User: How does this 66-residue minibinder sit on its target, an Fe-S metabolism associated domain-containing protein from the Bacteroidota/Chlorobiota group?

Target: MTDRLREIIDEFQSAPDEFRVEMLLERARQFPPLPEKYRALREKGLGRVHECMAEVYFFPEVKDGAVRIHSDIPGEAPTQRALVGILMEAYDGASPEAVAQIPPDLLRQLGIAPLLGVQRQQGFSGIVSRLQHSIAEASS

Starting design: PREGETPEERRERLQKLLAKMDAAKRKSEYPIRRAEEAGDTELAEKLERPARREREEYLKQAMEFL

Computed backbone of the complex, before any changes:
């Protein structure tokens, strides 16, 4: 995992359990806006992650060996906004190899799996798989 | 999800809940700080206890969205 992801995991693990809900909600609130260059693609329905019940749009890219992740997620889906926001922060500028090594038990390491419904956990797993597949294809 | 709730209604319900949480925090923050600065630890704790309970209740409601 990246150094930034390890820092985020440490932040969650060192916080009392009751604060983790607020930490997720604050990260959902701080979710960055979709850059203008992706707005037209989003309006055409491109980038839609159909594995998620929430209307998630996901735009991973690789430029000069560096990963960039952009996404549009509705405000009524704070879980996915928080989790995708963590991926965006942790893997901005990262190598494709680092993305391939995203921990499969990330939700457990964050200590938030008990807070999430099965559908939310499955939706996030689908986003990670989509990211890893897209980056692998863009790097080959 | 609640029966009959549209995505827009769900977003508004979440936004209202977050606004209530922010307002509760702002309502308690200044009186608690003033008591602490005055060294009145008994008053500070008396103010903190209900503020913490209110925030915990809002957080229980917020868990529905997770």
């Amino acid at each position: 995992m990246t150094d930034r992801l390890r820092e985020i995991i440490d932040e969650f693990q060192s916080a009392p359990d009751e604060f983790r809900v607020e930490m997720l909600l604050e990260r959902a609130r701080q979710f960055p806006p979709l850059p203008e260059k992706y707005r037209a693609l989003r309006e055409k329905g491109l980038g839609r992650v159909h594995e998620c019940m929430a209307e998630v749009y996901f735009f991973p890219e690789v430029k000069d060996g560096a990963v960039r992740i952009h996404s549009d997620i509705p405000g009524e889906a704070p879980t996915q906004r928080a989790l995708v926001g963590i991926l965006m922060e942790a893997y901005d500028g990262a190598s494709p190899e680092a993305v391939a090594q995203i921990p499969p038990d990330l939700l457990r390491q964050l200590g938030i799996a008990p807070l999430l419904g099965v559908q939310r956990q499955q939706g996030f797993s689908g986003i990670v798989s989509r990211l890893q597949h897209s980056i692998a294809e863009a790097s080959s | 999800p609640r029966e009959g709730e549209t995505p827009e209604e769900r977003r508004e319900r979440l936004q209202k809940l977050l606004a209530k949480m922010d307002a509760a925090k702002r309502k308690s923050e200044y009186p608690i700080r003033r008591a602490e600065e005055a060294g009145d630890t008994e008053l500070a704790e008396k103010l903190e206890r209900p503020a913490r309970r209110e925030r915990e209740e809002y957080l229980k409601q917020a868990m529905e969205f997770l």

Expert: None of the binders here has been made or tested, so structures and outcomes alike are predictions. I label target residues as such; all others are the binder's.

On helix 1, P7, R10 and R11 gather around target E76, L14 meets target P78, L18 rests on target L25, and D22 pairs with target R29. On helix 2, L59 covers target V21 and E22, and M63 meets target L115. The backbones of F65 and the terminal L66 hydrogen-bond to target T79.

User: E56, on helix 2, has no lasting target contact. For binding, is E56->R an upgrade or a downgrade?

Expert: A predicted upgrade. R56 forms a salt bridge with target E18, which probably outweighs the loss of F65's hydrogen bond. This candidate becomes the working design, the basis for comparison.

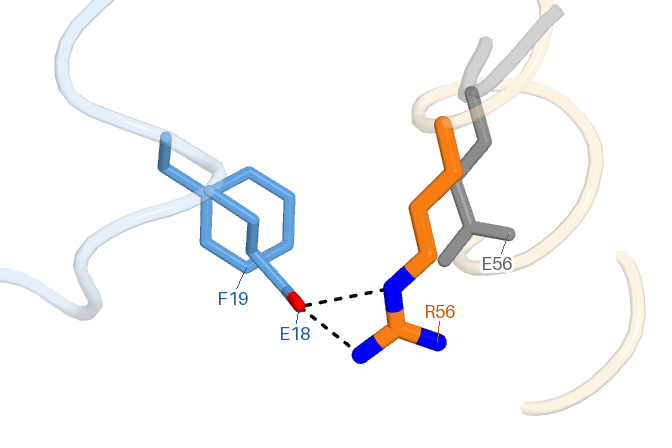
E56->R beside target E18 and F19, with the old side chain gray, the new one orange and target residues blue. Each close-up shows one of several predicted models, with close polar atoms joined by dashes; the discussion ignores those that don't recur across predictions.

User: D22 pairs with target R29, while L66 touches target V21 and hydrogen-bonds to target T79 and R120. True or false: D22->Q + L66->Q binds less tightly than the working design.

Expert: True, far less tightly in the prediction. Neither glutamine keeps a stable contact, and the binder sits differently. Losing the charge, the hydrophobic side chain or both could be responsible.

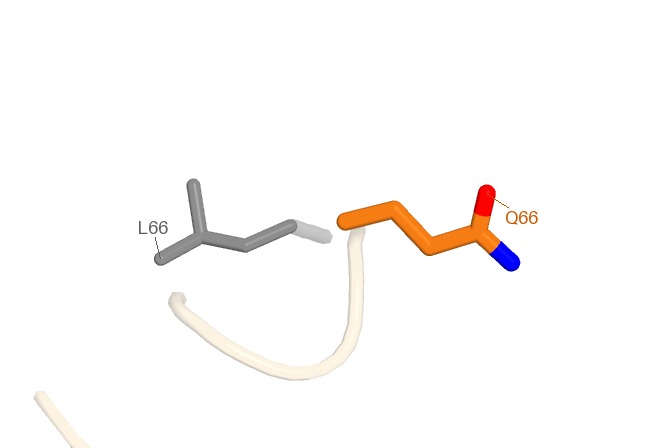
L66->Q, with the old binder laid onto the new pose and no target residue close enough to draw.

User: L18 rests on target L25, a helical turn from D22's bridge to target R29. Is L18->F + D22->N expected to enhance or reduce affinity?

Expert: It is expected to reduce it. F18 reaches target L25 and R29, and M21 meets target E22, but N22 only grazes target R29 and L66 loses its hydrogen bond to target T79. The added packing may not repay the missing salt bridge.

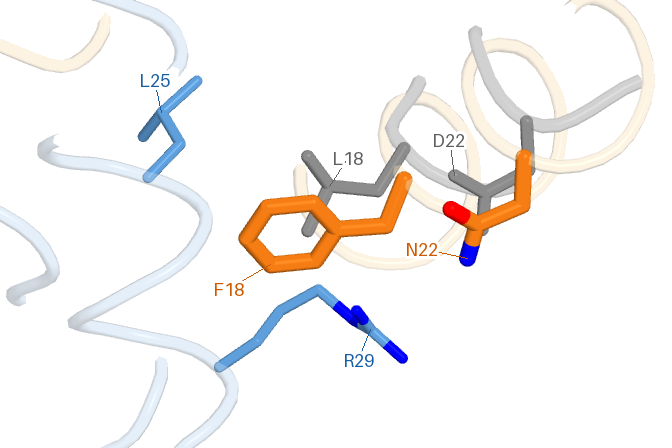
L18->F + D22->N beside target L25 and R29.

User: On helix 2, R55 lies against target F19 and pairs with target E22, while R56 pairs with target E18. Does R55->V + R56->E disrupt association?

Expert: No, predicted association is about the same, and the working design stays. V55 loses contact, E56 sits near the like-charged target E18, and L66 loses its hydrogen bond to target T79. Although L18 gains contact with target R29, the contacts don't explain this tolerance.

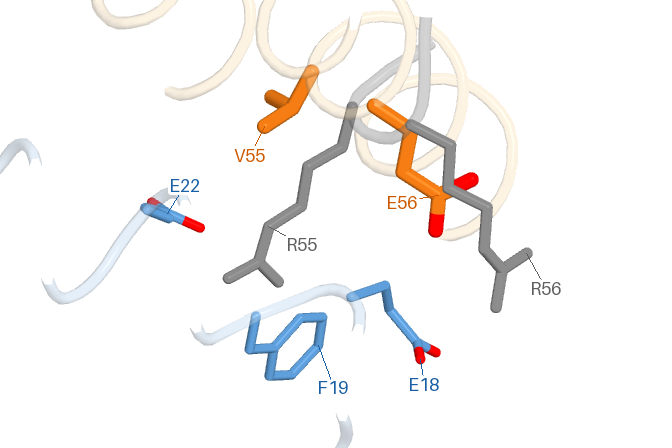
R55->V + R56->E beside target E18, F19 and E22.

User: R11 touches target G75 and bridges to target E76; L59 covers target V21 and E22. Does R11->T + L59->V reduce the binder's hold?

Expert: Yes, the modelled hold is greatly reduced. T11 keeps target G75 but trades the bridge for a hydrogen bond to target E76's backbone, and V59 reaches only target V21. L14, L18 and M21 gain contacts, apparently without compensating. Neither mutation can be blamed alone.

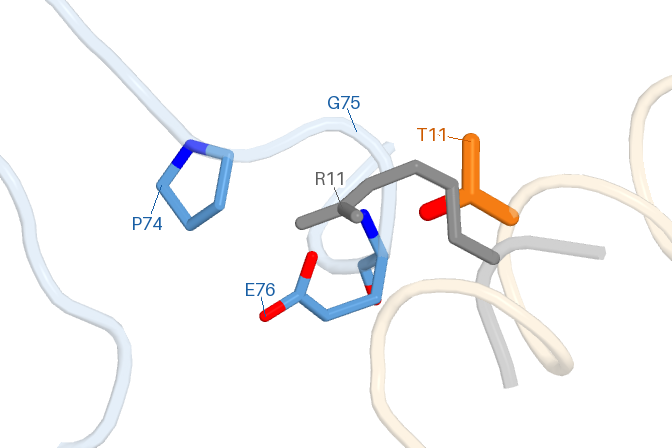
R11->T beside target P74, G75 and E76.

User: R55 contacts target F19 and E22. Is R55->Q alone an upgrade or a downgrade?

Expert: A predicted downgrade. Q55 holds neither partner. That loss may matter, but the candidate with V55 tolerates it, so the explanation is incomplete.

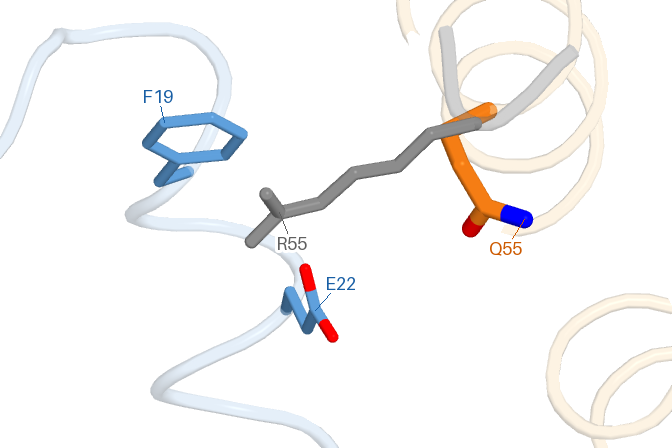
R55->Q beside target F19 and E22.

User: P7, early in helix 1, leans on target E76. True or false: P7->I binds less tightly.

Expert: True, computed binding is far weaker, and the binder cannot be placed reliably. Proline's compact, rigid ring may help shape this end of the helix against the target loop.

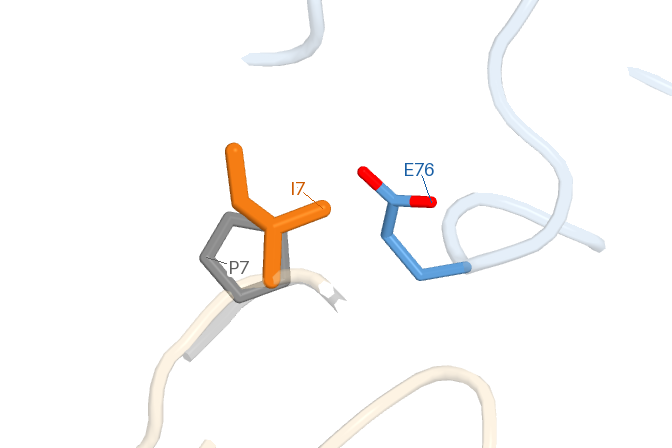
P7->I beside target E76.

User: R56 pairs with target E18, and L66 contacts target V21, T79 and R120. Should R56->F + L66->G enhance or reduce affinity?

Expert: A large reduction is expected, with no dependable binding arrangement. Phenylalanine cannot form a salt bridge and glycine has no side chain to pack, so either could contribute.

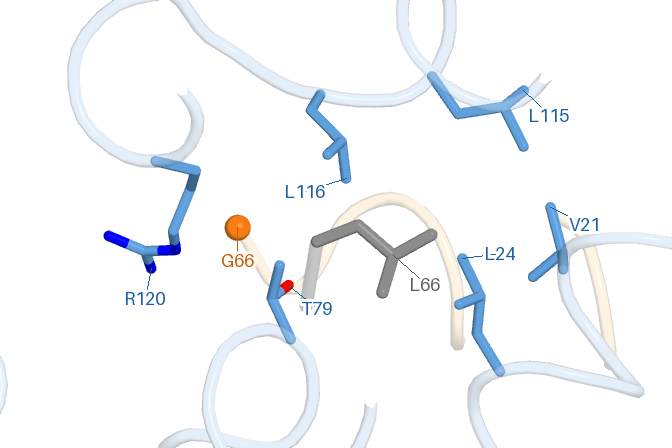
L66->G laid onto the earlier design's pose, with target V21, L24, T79, L115, L116 and R120.

User: Does P7->Y, putting an aromatic ring where proline meets target E76, disrupt association?

Expert: Yes, predicted association is severely disrupted, and the binder's position is uncertain. Since isoleucine fares similarly, proline's shape probably matters more than hydrophobic bulk.

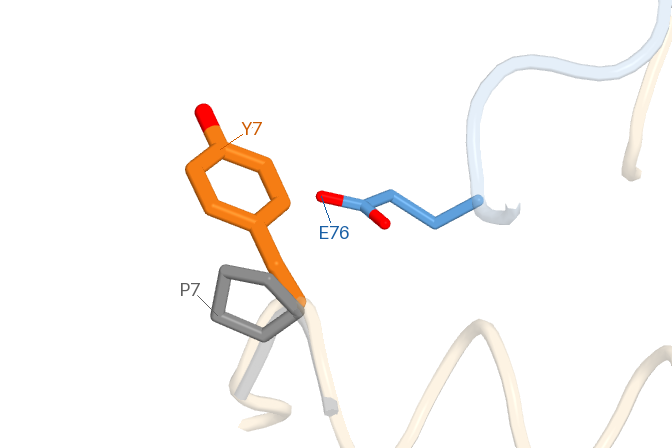
P7->Y beside target E76.

User: R11 bridges to target E76, and L66 nestles against target V21 and T79. Does R11->E + L66->R loosen the hold?

Expert: Yes, sharply in the prediction, and no trustworthy pose emerges. E11 might repel target E76, while R66 would bring charge to a largely hydrophobic patch near target R120. Their effects cannot be separated.

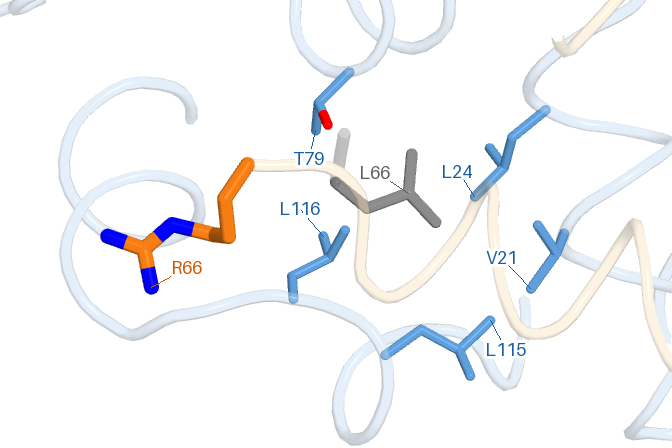
L66->R laid onto the earlier design's pose, with target V21, L24, T79, L115 and L116.

User: R11 lies along target G75 and pairs with target E76. Is R11->K an upgrade or a downgrade?

Expert: A computed downgrade. K11 touches both but forms no salt bridge despite its charge, and L66 loses its hydrogen bonds to target T79 and R120. The cost may lie in that wider disturbance.

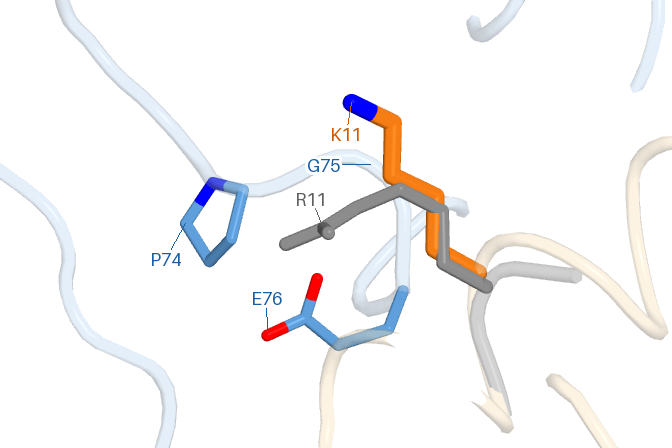
R11->K beside target P74, G75 and E76.

User: L18 touches target L25, and D22 pairs with target R29. True or false: L18->I + D22->E binds less tightly.

Expert: True, predicted binding is weaker. I18 loses contact, and the longer E22 lies near target E26, a like charge, without the bridge. M21 gains target L25, while M63 loses a contact with target V21. Side-chain geometry seems to matter even when chemical class is conserved.

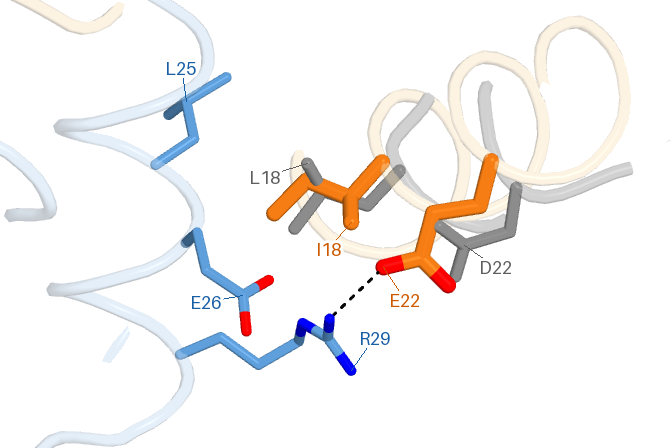
L18->I + D22->E beside target L25, E26 and R29.

User: E42, on helix 2, has no regular partner on the target. Is E42->D expected to enhance or reduce affinity?

Expert: It is expected to do neither. D42 also stays out of contact, which likely explains why. The working design keeps E42.

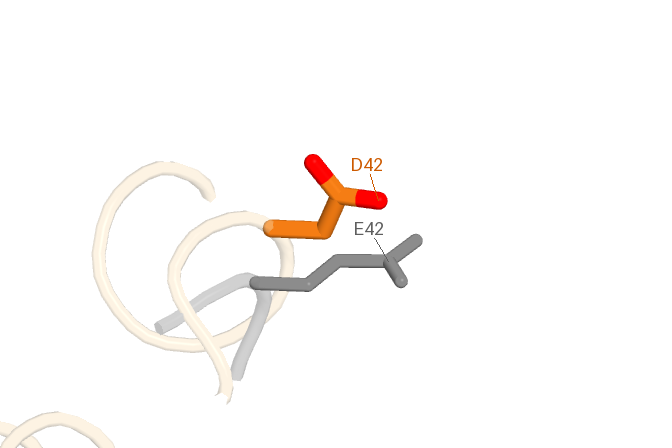
E42->D, with no target residue close enough to draw.

User: L18 rests on target L25. Does L18->Q disrupt association?

Expert: No, predicted association is promoted, and Q18 joins the working design. It hydrogen-bonds to target L25's backbone and lies against target R29, while L14 gains target L25 and M21 gains target E22. An amide can both pack and hydrogen-bond, which may suit this partly polar spot.

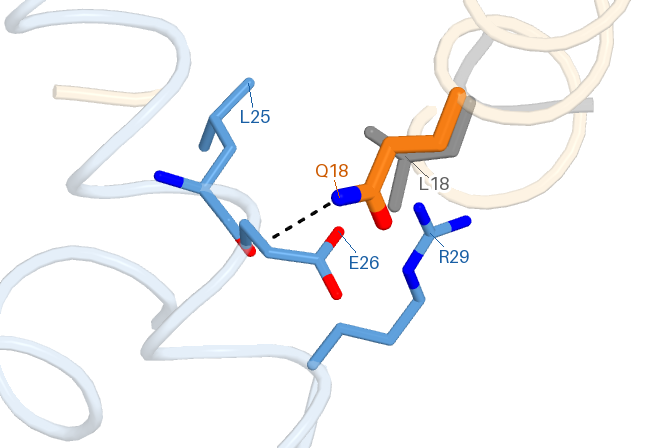
L18->Q beside target L25, E26 and R29.

User: In that design, K25 on helix 1 forms a salt bridge with target E22. Does K25->Y reduce the hold?

Expert: Yes, the modelled hold is reduced. Y25 makes no lasting contact, plausibly because a neutral ring lacks lysine's attraction to the acid.

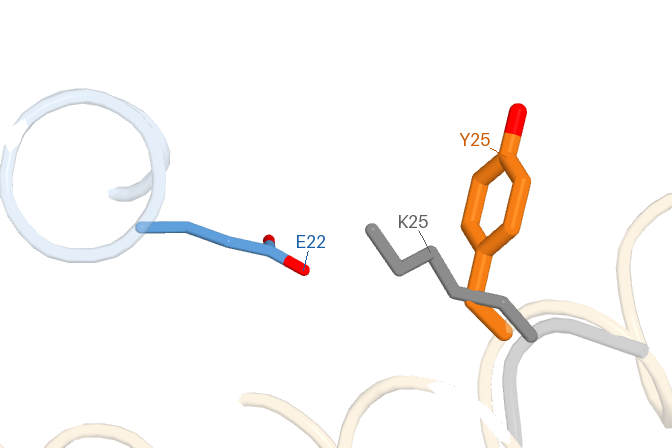
K25->Y beside target E22.

User: R11 still touches target G75 and bridges to target E76. Is R11->L an upgrade or a downgrade?

Expert: Neither; it is a predicted sideways move, so R11 stays. L11 fits against both residues without a salt bridge. Packing may suffice here, and the missing bridge alone cannot explain lysine's result.

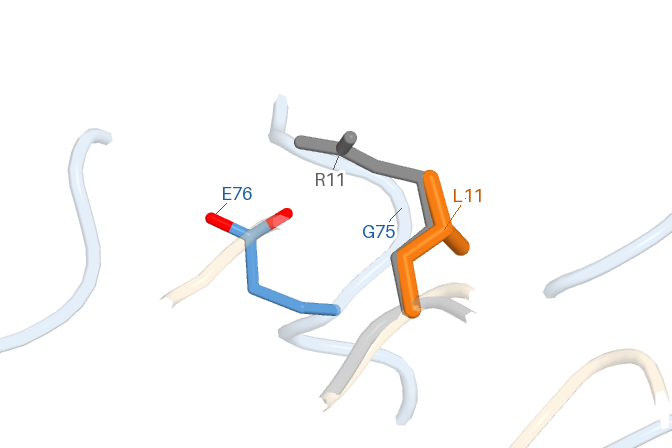
R11->L beside target G75 and E76.

User: M63, on helix 2, touches target V21 and L115. True or false: M63->V binds less tightly.

Expert: False; computed binding is roughly equal. V63 keeps only target V21, suggesting that reaching target L115 is dispensable. The working design retains M63.

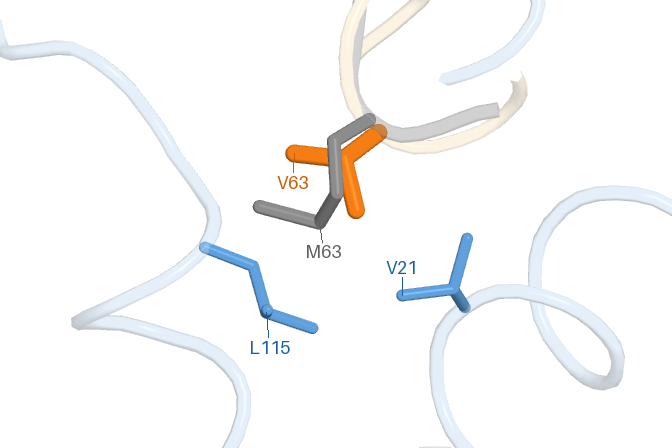
M63->V beside target V21 and L115.

User: Q18 contacts target L25 and R29, and R55 contacts target F19 and E22. Should Q18->W + R55->Y enhance or reduce affinity?

Expert: It is expected to reduce it greatly, leaving no reliable placement. The rings may crowd the interface or forfeit polar contacts, but neither mutation is isolated.

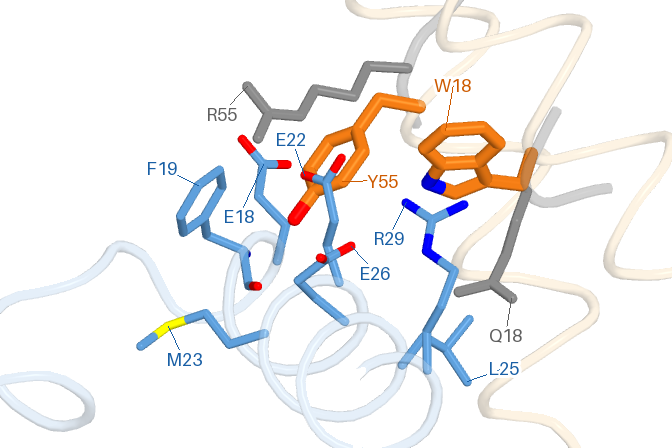
Q18->W + R55->Y laid onto the earlier design's pose, with target E18, F19, E22, M23, L25, E26 and R29.

User: M21, on helix 1, touches target E22, and L59 covers target E18, V21 and E22. Does M21->H + L59->A disrupt association?

Expert: No, modelled association is promoted, and both mutations are kept. H21 hydrogen-bonds to target E22 and Y58 settles against that residue, while A59 only brushes target E18 and V21. L14's contact and Q18's hydrogen bond with target L25 disappear, as does L66's bond to target R120. A better fit around target E22 may outweigh those losses, though neither mutation earns sole credit.

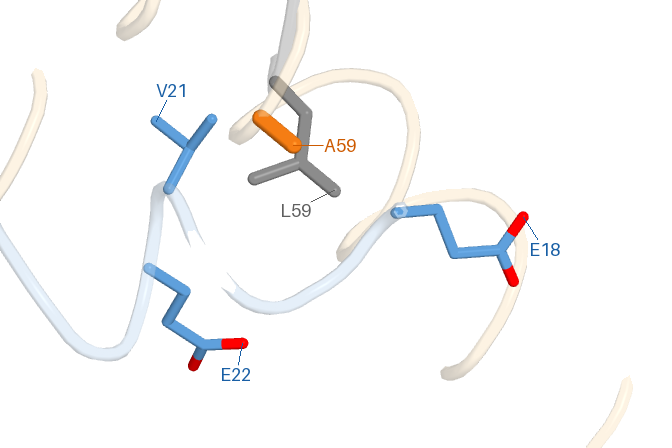
L59->A beside target E18, V21 and E22.

User: Which candidate is best overall?

Expert: The one carrying L18->Q + M21->H + E56->R + L59->A, which has a confidently modelled interface and is predicted to bind far better than the start.

Final design: PREGETPEERRERLQKLQAKHDAAKRKSEYPIRRAEEAGDTELAEKLERPARRERREYAKQAMEFL

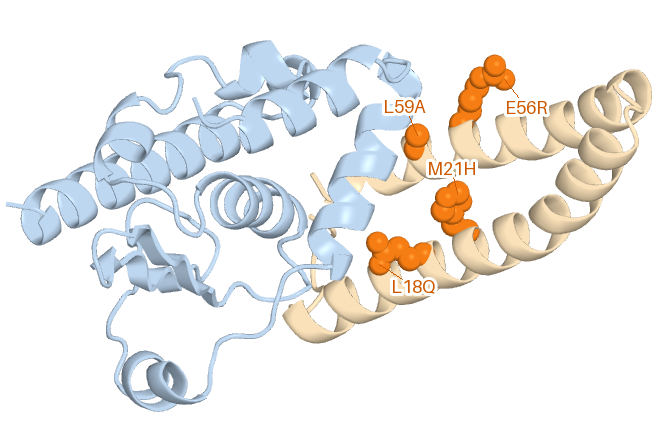
The whole final complex, with the target pale blue, the binder pale orange and side chains that differ from the start as orange spheres.

User: What does this target want from a binder?

Expert: The predictions favor positive charges and hydrogen-bond donors facing its acidic helix: R56 for target E18, and R55 and H21 for target E22, with H21 assessed only alongside a small A59. Lysine is also preferred to tyrosine at binder position 25. Beside target R29, they favor the polar Q18 and apparently the short, acidic D22, although D22 is never changed alone.

At the target loop around E76, they favor keeping P7, with R10 and R11 alongside; leucine serves about as well at binder position 11. Hydrophobic side chains cover the rest: L14 on target P78, A62 on target L25, M63 or valine on target V21, and L66 on target V21, L24 and T79.

They argue against bulky replacements for P7, lysine at position 11, glutamine at 55, and paired aromatics at 18 and 55. Replacing L66 also looks risky: every candidate that does so fares far worse, though each carries a second mutation.